# A Nanobody on a Three-Helix Bundle: Reading the Interface Residue by Residue

## The starting design and how it sits

The binder is a nanobody of 116 residues. Its target is the three-helix bundle dimerization domain-containing protein from Amycolatopsis. Every structure and every binding effect described here is computed; none has been measured in a laboratory.

Target sequence: MTDAHTIGDISSGQLEGRLAALTDRLARSYPAVPPDTVIRLVLNESGRFTYARVRSFVHILVERAARKQLDQRLTRS

Starting binder sequence: QVQLVESGGGLVQPGGRLRLSCAASGFTFRDAIMQWYRQSPGTERELVAAIDVEKGGTDYGDSVKGRFTISRDNAKTTVYLEMNSLKPEDTATYYCSALDIDGEYWGRGTQVTVSS

Backbone model:
């Protein structure tokens, strides 16, 4: 059965582009964190929201979750 | 302790308008994606509209685009759904939902009935 109740359908290429742009922004915002760590974190957080029906907003939640973890990493070190 | 309280539903004629409100408390409002869903008996719940509270970006289901407007008032921690050009197929229970990095929360719903 198709999920006709989602909004903001985007192609996998559009989502991939949004997550790549997010990764780049976060790496610039957190230069003390290795870039590989930022990439892995974004991928992990994106997996948490694959069920969300607000498809066009997934990258926003991923960013917020990732920033919280990156902030915690820097304040606890 | 999260609370989402919808109001503003009712009976309206085709072509009419309504404004729904959702008063939110118990979480950081600015961090949420606020959403309106609707459900008619015997159907699956349909996402109608969403807003990023922090930045104000919005998106809509195809069936309501151009007729419905989602907005928020940060001072009142309240989200609105302005519904114009209402049709009988808009008849449903409308639910407010909040989604943040910690989870998804739901209101009890408010009934909207569009009938002549």

Numbering runs sequentially along each chain. In the starting model, the binder's three loops (CDRs) cover a target surface where oily residues lie beside positive ones. I33 in CDR1 and A50 in CDR2 rest on the target's F57, and I33 also reaches V54 and L61. CDR3 places L99 on L61 and I101 against R64 and A65. Acidic D52 and E54 in CDR2 form salt bridges with the target's R64, while D59 hydrogen-bonds to S56. At the edge, framework residues Y37, E44, R45 and L47 meet the target's loops around H5, I7 and R53.

Each step below makes its changes on the best design so far, called the reference.

## The centre: CDR1 and CDR2 around F57

Step 1 changes I to M at position 33 in CDR1 and T to Y at position 58 in CDR2. The pair is predicted to bind far worse, so the reference stays. I33 had nestled against the target's V54, F57 and L61, while T58 only grazed F57. The model cannot place either new side chain reliably. Both are larger than what they replace, so crowding is a plausible cause.

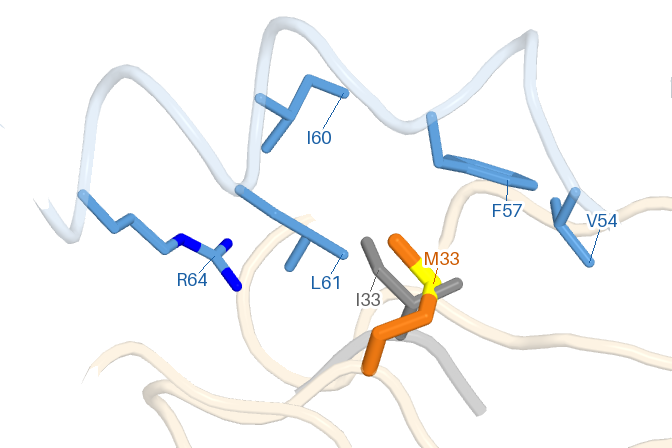
I33M in close-up, with the old side chain gray, the new one orange and the target's V54, F57, I60, L61 and R64 blue. Only one of the repeated predictions is pictured each time, with dashes for its possible hydrogen bonds; the description keeps to bonds found in a majority of the models.

Step 2 pairs Q to M at position 35 in CDR1 with D to Y at position 59 in CDR2. The modelled interaction gets weaker, and the reference is kept. Before, Q35 touched the target's V54 and D59 hydrogen-bonded to S56. Now M35 and Y59 both lean on F57, the binder shifts, and the framework contacts of Y37 and E44 disappear. The lost polar link to S56 may be part of the cost.

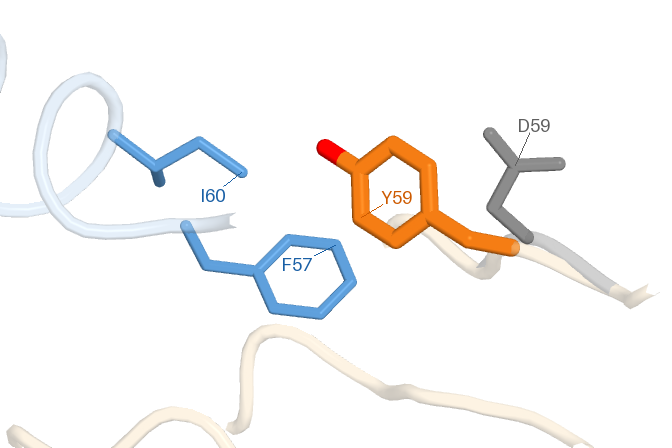
D59Y, with the old binder laid onto the new pose, beside the target's F57 and I60.

## CDR3 and its neighbours

In step 3, D becomes E at position 31 in CDR1 and L becomes F at position 99 in CDR3. This is disfavored by the calculation, and the reference does not change. D31's backbone had hydrogen-bonded to the target's R64, and L99 had rested on L61. The new residues have no dependable placement. E keeps the negative charge of D, so size, here or at F99, is the likelier issue.

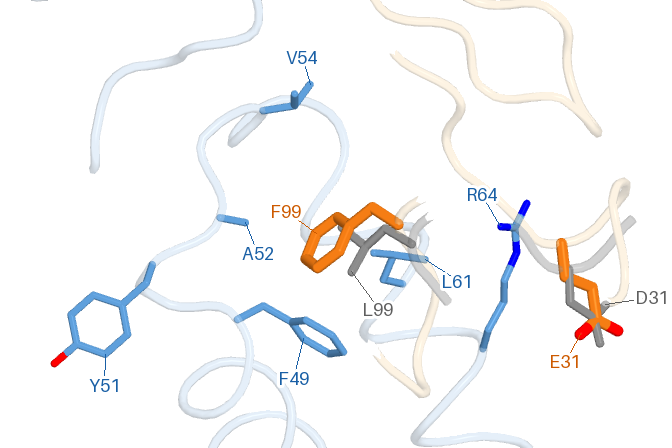
L99F and D31E near the target's F49, Y51, A52, V54, L61 and R64.

Step 4 combines R to D at position 30 in CDR1 with I to Y at position 101 in CDR3. The result is expected to be a weaker binder, so the reference stands. R30 had only brushed the target's R64, whereas I101 lay against R64 and A65, its backbone bonded to R48. Neither replacement is confidently positioned. The bulky aromatic ring of Y may not fit where I did, though the contacts cannot confirm it.

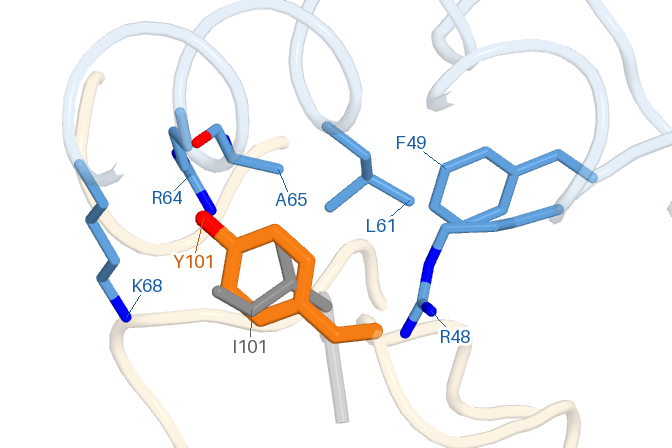
I101Y near the target's R48, F49, L61, R64, A65 and K68.

Step 5 changes A to L at position 50 in CDR2 and D to R at position 100 in CDR3. A large predicted loss follows, and the design is not carried forward. Small A50 had sat directly on the target's F57; D100 had lightly touched F49 and L61. The model gives no trustworthy position for L50 or R100. L may be too big for A's place, and R adds positive charge near an already positive surface.

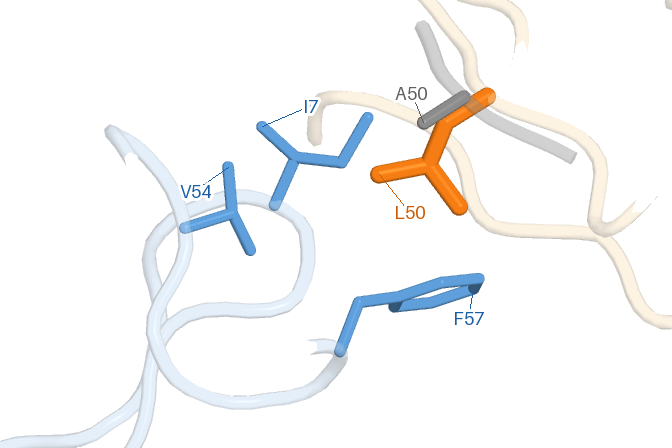
A50L near the target's I7, V54 and F57.

Step 6 takes Q to L at position 35 in CDR1 and I to D at position 101 in CDR3. The calculation strongly disfavors it, leaving the reference as it was. Q35 had touched the target's V54, and I101 had packed on R64 and A65. With both new side chains uncertainly placed, the contacts explain little. One inference is that D101 gives up the oily surface that I offered.

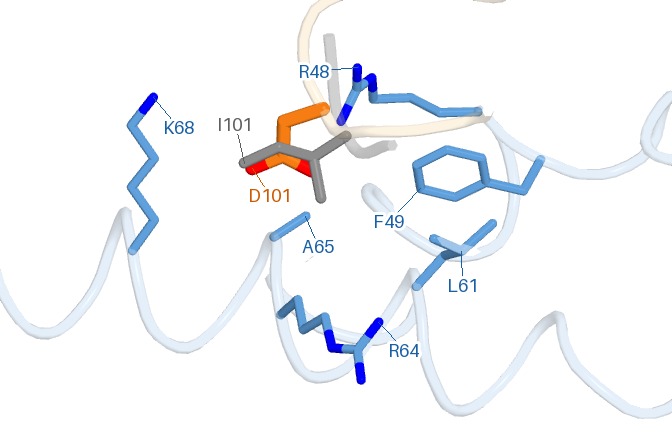
I101D, laid onto the earlier design's pose, near the target's R48, F49, L61, R64, A65 and K68.

Step 7 stays within CDR3: D to T at position 100 and I to P at position 101. It is predicted to bind worse, and the reference remains. D100 had made only light contact with the target's F49 and L61, while I101 had supplied packing on R64 and A65. No reliable new arrangement emerges. P is smaller than I, so it may fill that spot less well.

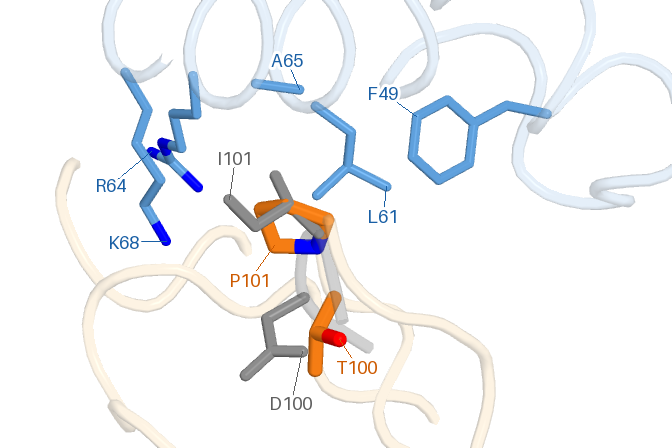
I101P and D100T near the target's F49, L61, R64, A65 and K68.

## The rim: CDR2 between F57 and R64

Step 8 introduces E at two positions: R to E at position 30 in CDR1 and G to E at position 57 in CDR2. The modelled interaction gets much stronger, and this design becomes the reference. E30 still only brushes the target's R64, but E57 now packs on the target's F57, which G57 barely met. I101 also gains F49. More negative charge facing a positive surface may help, though the two changes cannot be separated.

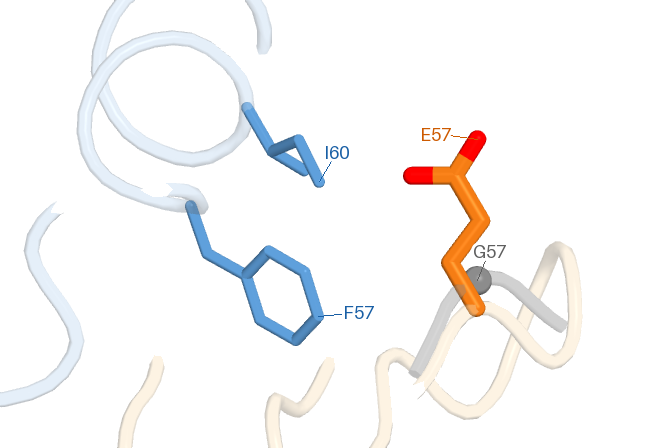
G57E beside the target's F57 and I60.

Step 9 changes D to A at position 52 and E to M at position 57, both in CDR2. It is predicted to bind worse than the reference, which is retained. A52 loses the salt bridge with the target's R64 but rests on F57; M57 stays on F57 and adds I60. So extra oily contact does not rescue this pair. The removal of two negative charges is a possible reason.

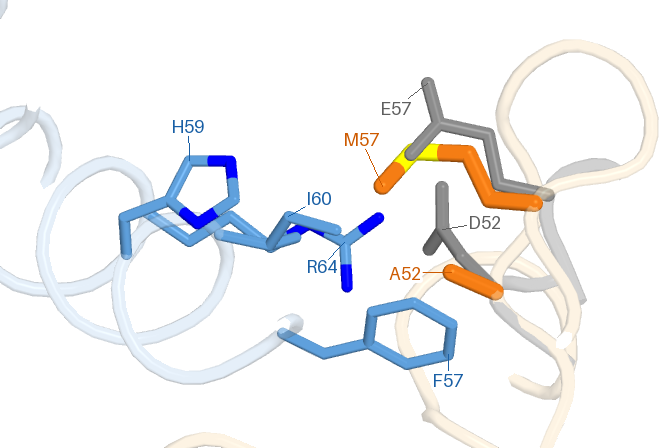
D52A and E57M near the target's F57, H59, I60 and R64.

Step 10 also works in CDR2, with A to P at position 50 and T to V at position 58. The outcome is a predicted loss, and the reference holds. P50 keeps A50's contacts with the target's V54 and F57 and adds I7, while V58 grazes F57 as T58 did. Elsewhere, D59 loses its hydrogen bond to S56 and L47 leaves R53. Those losses may outweigh the added packing.

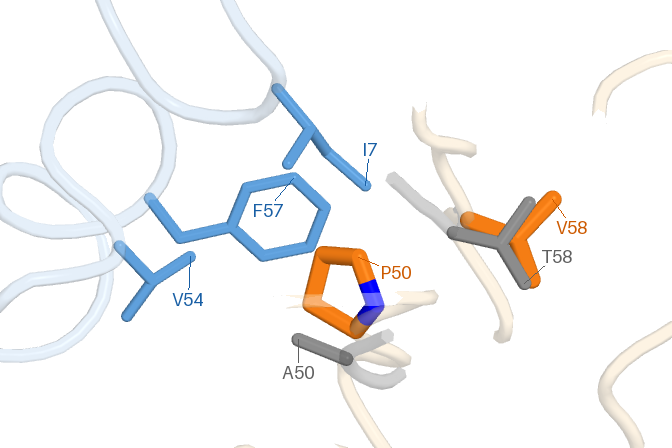
A50P and T58V near the target's I7, V54 and F57.

Step 11 swaps D for N at position 52 and E for A at position 54, again in CDR2. The calculation sees about the same binding, so the reference is not replaced. N52 still touches the target's I60 and exchanges its salt bridge with R64 for a hydrogen bond. A54 merely grazes R64, where E54 had formed a salt bridge. The polarity of N may make up for some of the lost charge.

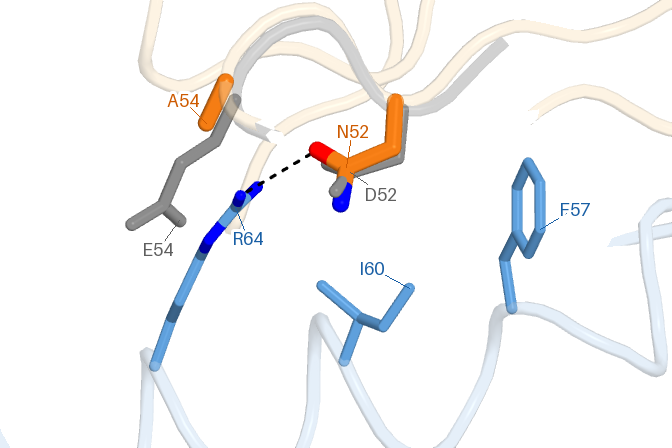
D52N and E54A near the target's F57, I60 and R64.

## Around R64 and R48

Step 12 joins D to S at position 52 in CDR2 with I to R at position 101 in CDR3. This is expected to be a much weaker binder, and the reference stays. S52 gives up the salt bridge with the target's R64 and rests on F57. R101 pairs with the target's E45 but also comes close to R48, and the binder shifts. Repulsion between those like charges is a natural suspect.

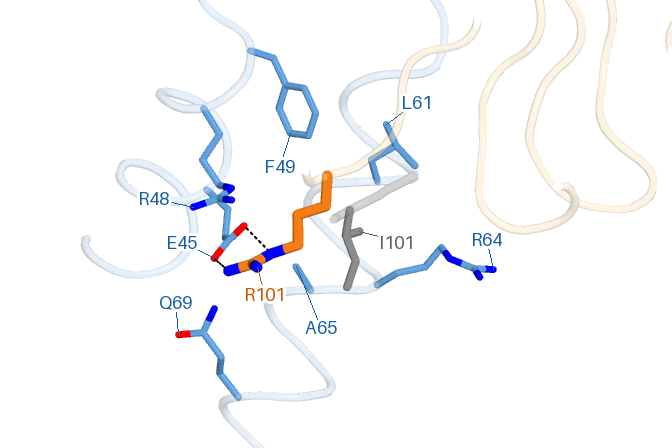
I101R near the target's E45, R48, F49, L61, R64, A65 and Q69.

Step 13 puts M for D at position 31 in CDR1 and L for D at position 59 in CDR2. Binding is predicted to be far worse, and the change goes no further. M31 keeps the backbone bond to the target's R64 and adds packing there. L59, however, only skims G8, D9, V54 and S56, and the hydrogen bond to S56 is gone. An oily side chain cannot replace that bond.

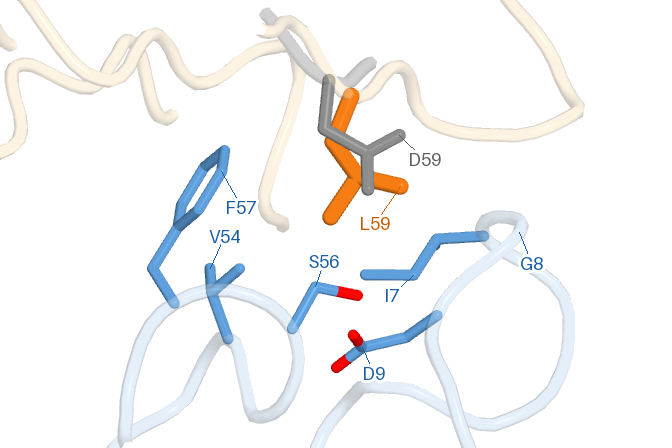
D59L near the target's I7, G8, D9, V54, S56 and F57.

Step 14 changes A to V at position 32 in CDR1 and D to A at position 52 in CDR2. The pair is favored by the calculation, a plain gain, and becomes the new reference. V32 has no steady contact with the target. A52 trades the salt bridge with R64 for packing on F57, while D31 now packs on R64 and I33 regains V54. Those neighbouring contacts may compensate for the lost charge. The same A52 appeared in step 9 alongside M57 and fared worse, so its effect depends on context or on its partner.

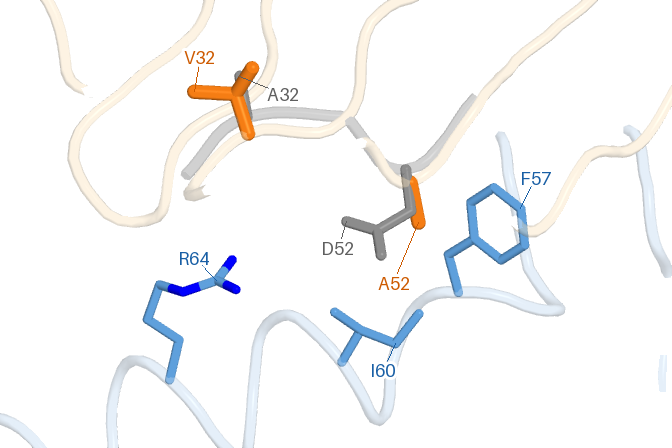
D52A and A32V near the target's F57, I60 and R64.

## CDR3 against L61 and K68

Step 15 changes D to T at position 100 and I to V at position 101. Predicted binding is essentially level with the reference, which is kept. T100 makes only light contacts, as D100 did. V101 loses the target's L61 but keeps F49, R64, A65 and the backbone bond to R48. V is shorter than I but equally oily, which may be why so little changes.

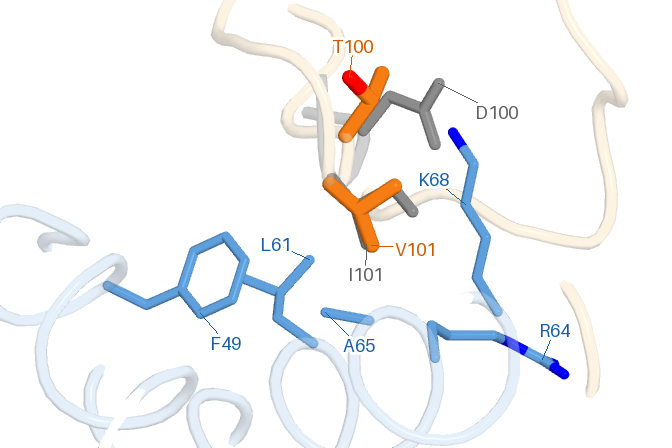
I101V and D100T near the target's F49, L61, R64, A65 and K68.

Step 16 sets F in place of L at position 99 and E in place of D at position 102. The modelled interaction gets weaker, and the reference stands. Both new residues keep their predecessors' contacts: F99 on the target's L61, E102 in a salt bridge with K68. The losses lie elsewhere, as I33 and L47 leave V54 and D31 no longer packs on R64. Both replacements are larger, which may disturb the fit around them.

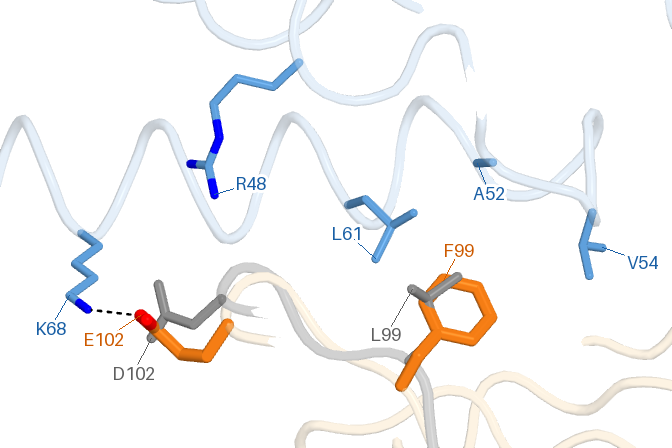
L99F and D102E near the target's R48, A52, V54, L61 and K68.

## What this target wants from a binder

The overall best is the design from step 14, carrying R30E, A32V, D52A and G57E. It is predicted to bind far better than the start, with moderate confidence in its modelled interface.

Final binder sequence: QVQLVESGGGLVQPGGRLRLSCAASGFTFEDVIMQWYRQSPGTERELVAAIAVEKGETDYGDSVKGRFTISRDNAKTTVYLEMNSLKPEDTATYYCSALDIDGEYWGRGTQVTVSS

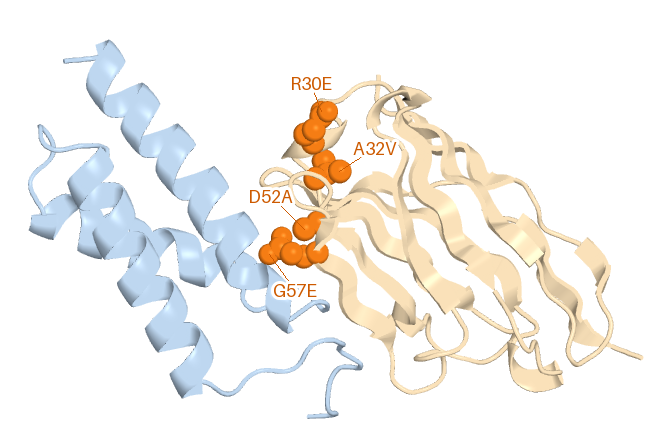
The whole final complex, target pale blue and binder pale orange, with the side chains that differ from the start as orange spheres.

The predictions favor an oily core with acidic residues around it. I33, A50 and L99 cover the target's V54, F57 and L61, and every larger side chain tried there came in a losing pair. Position 101 favors a medium-sized oily residue: I and V score alike, while Y, P, D and R all appear in weaker designs.

Around the core, the positive R64 and K68 suit acids: D31 and E54 engage R64, and D102 engages K68. Not every acid is essential, since losing E54 alongside D52N cost little. D59 is best left alone, because designs without its hydrogen bond to S56 all fared worse. E57 belongs to the largest gain, though E30 arrived with it. Position 52 is tolerant, with A, N and D each found in good designs.

The predictions advise against extra bulk in the core and against positive charge near R48. Because changes came in pairs, most of these lessons remain likely rather than proven.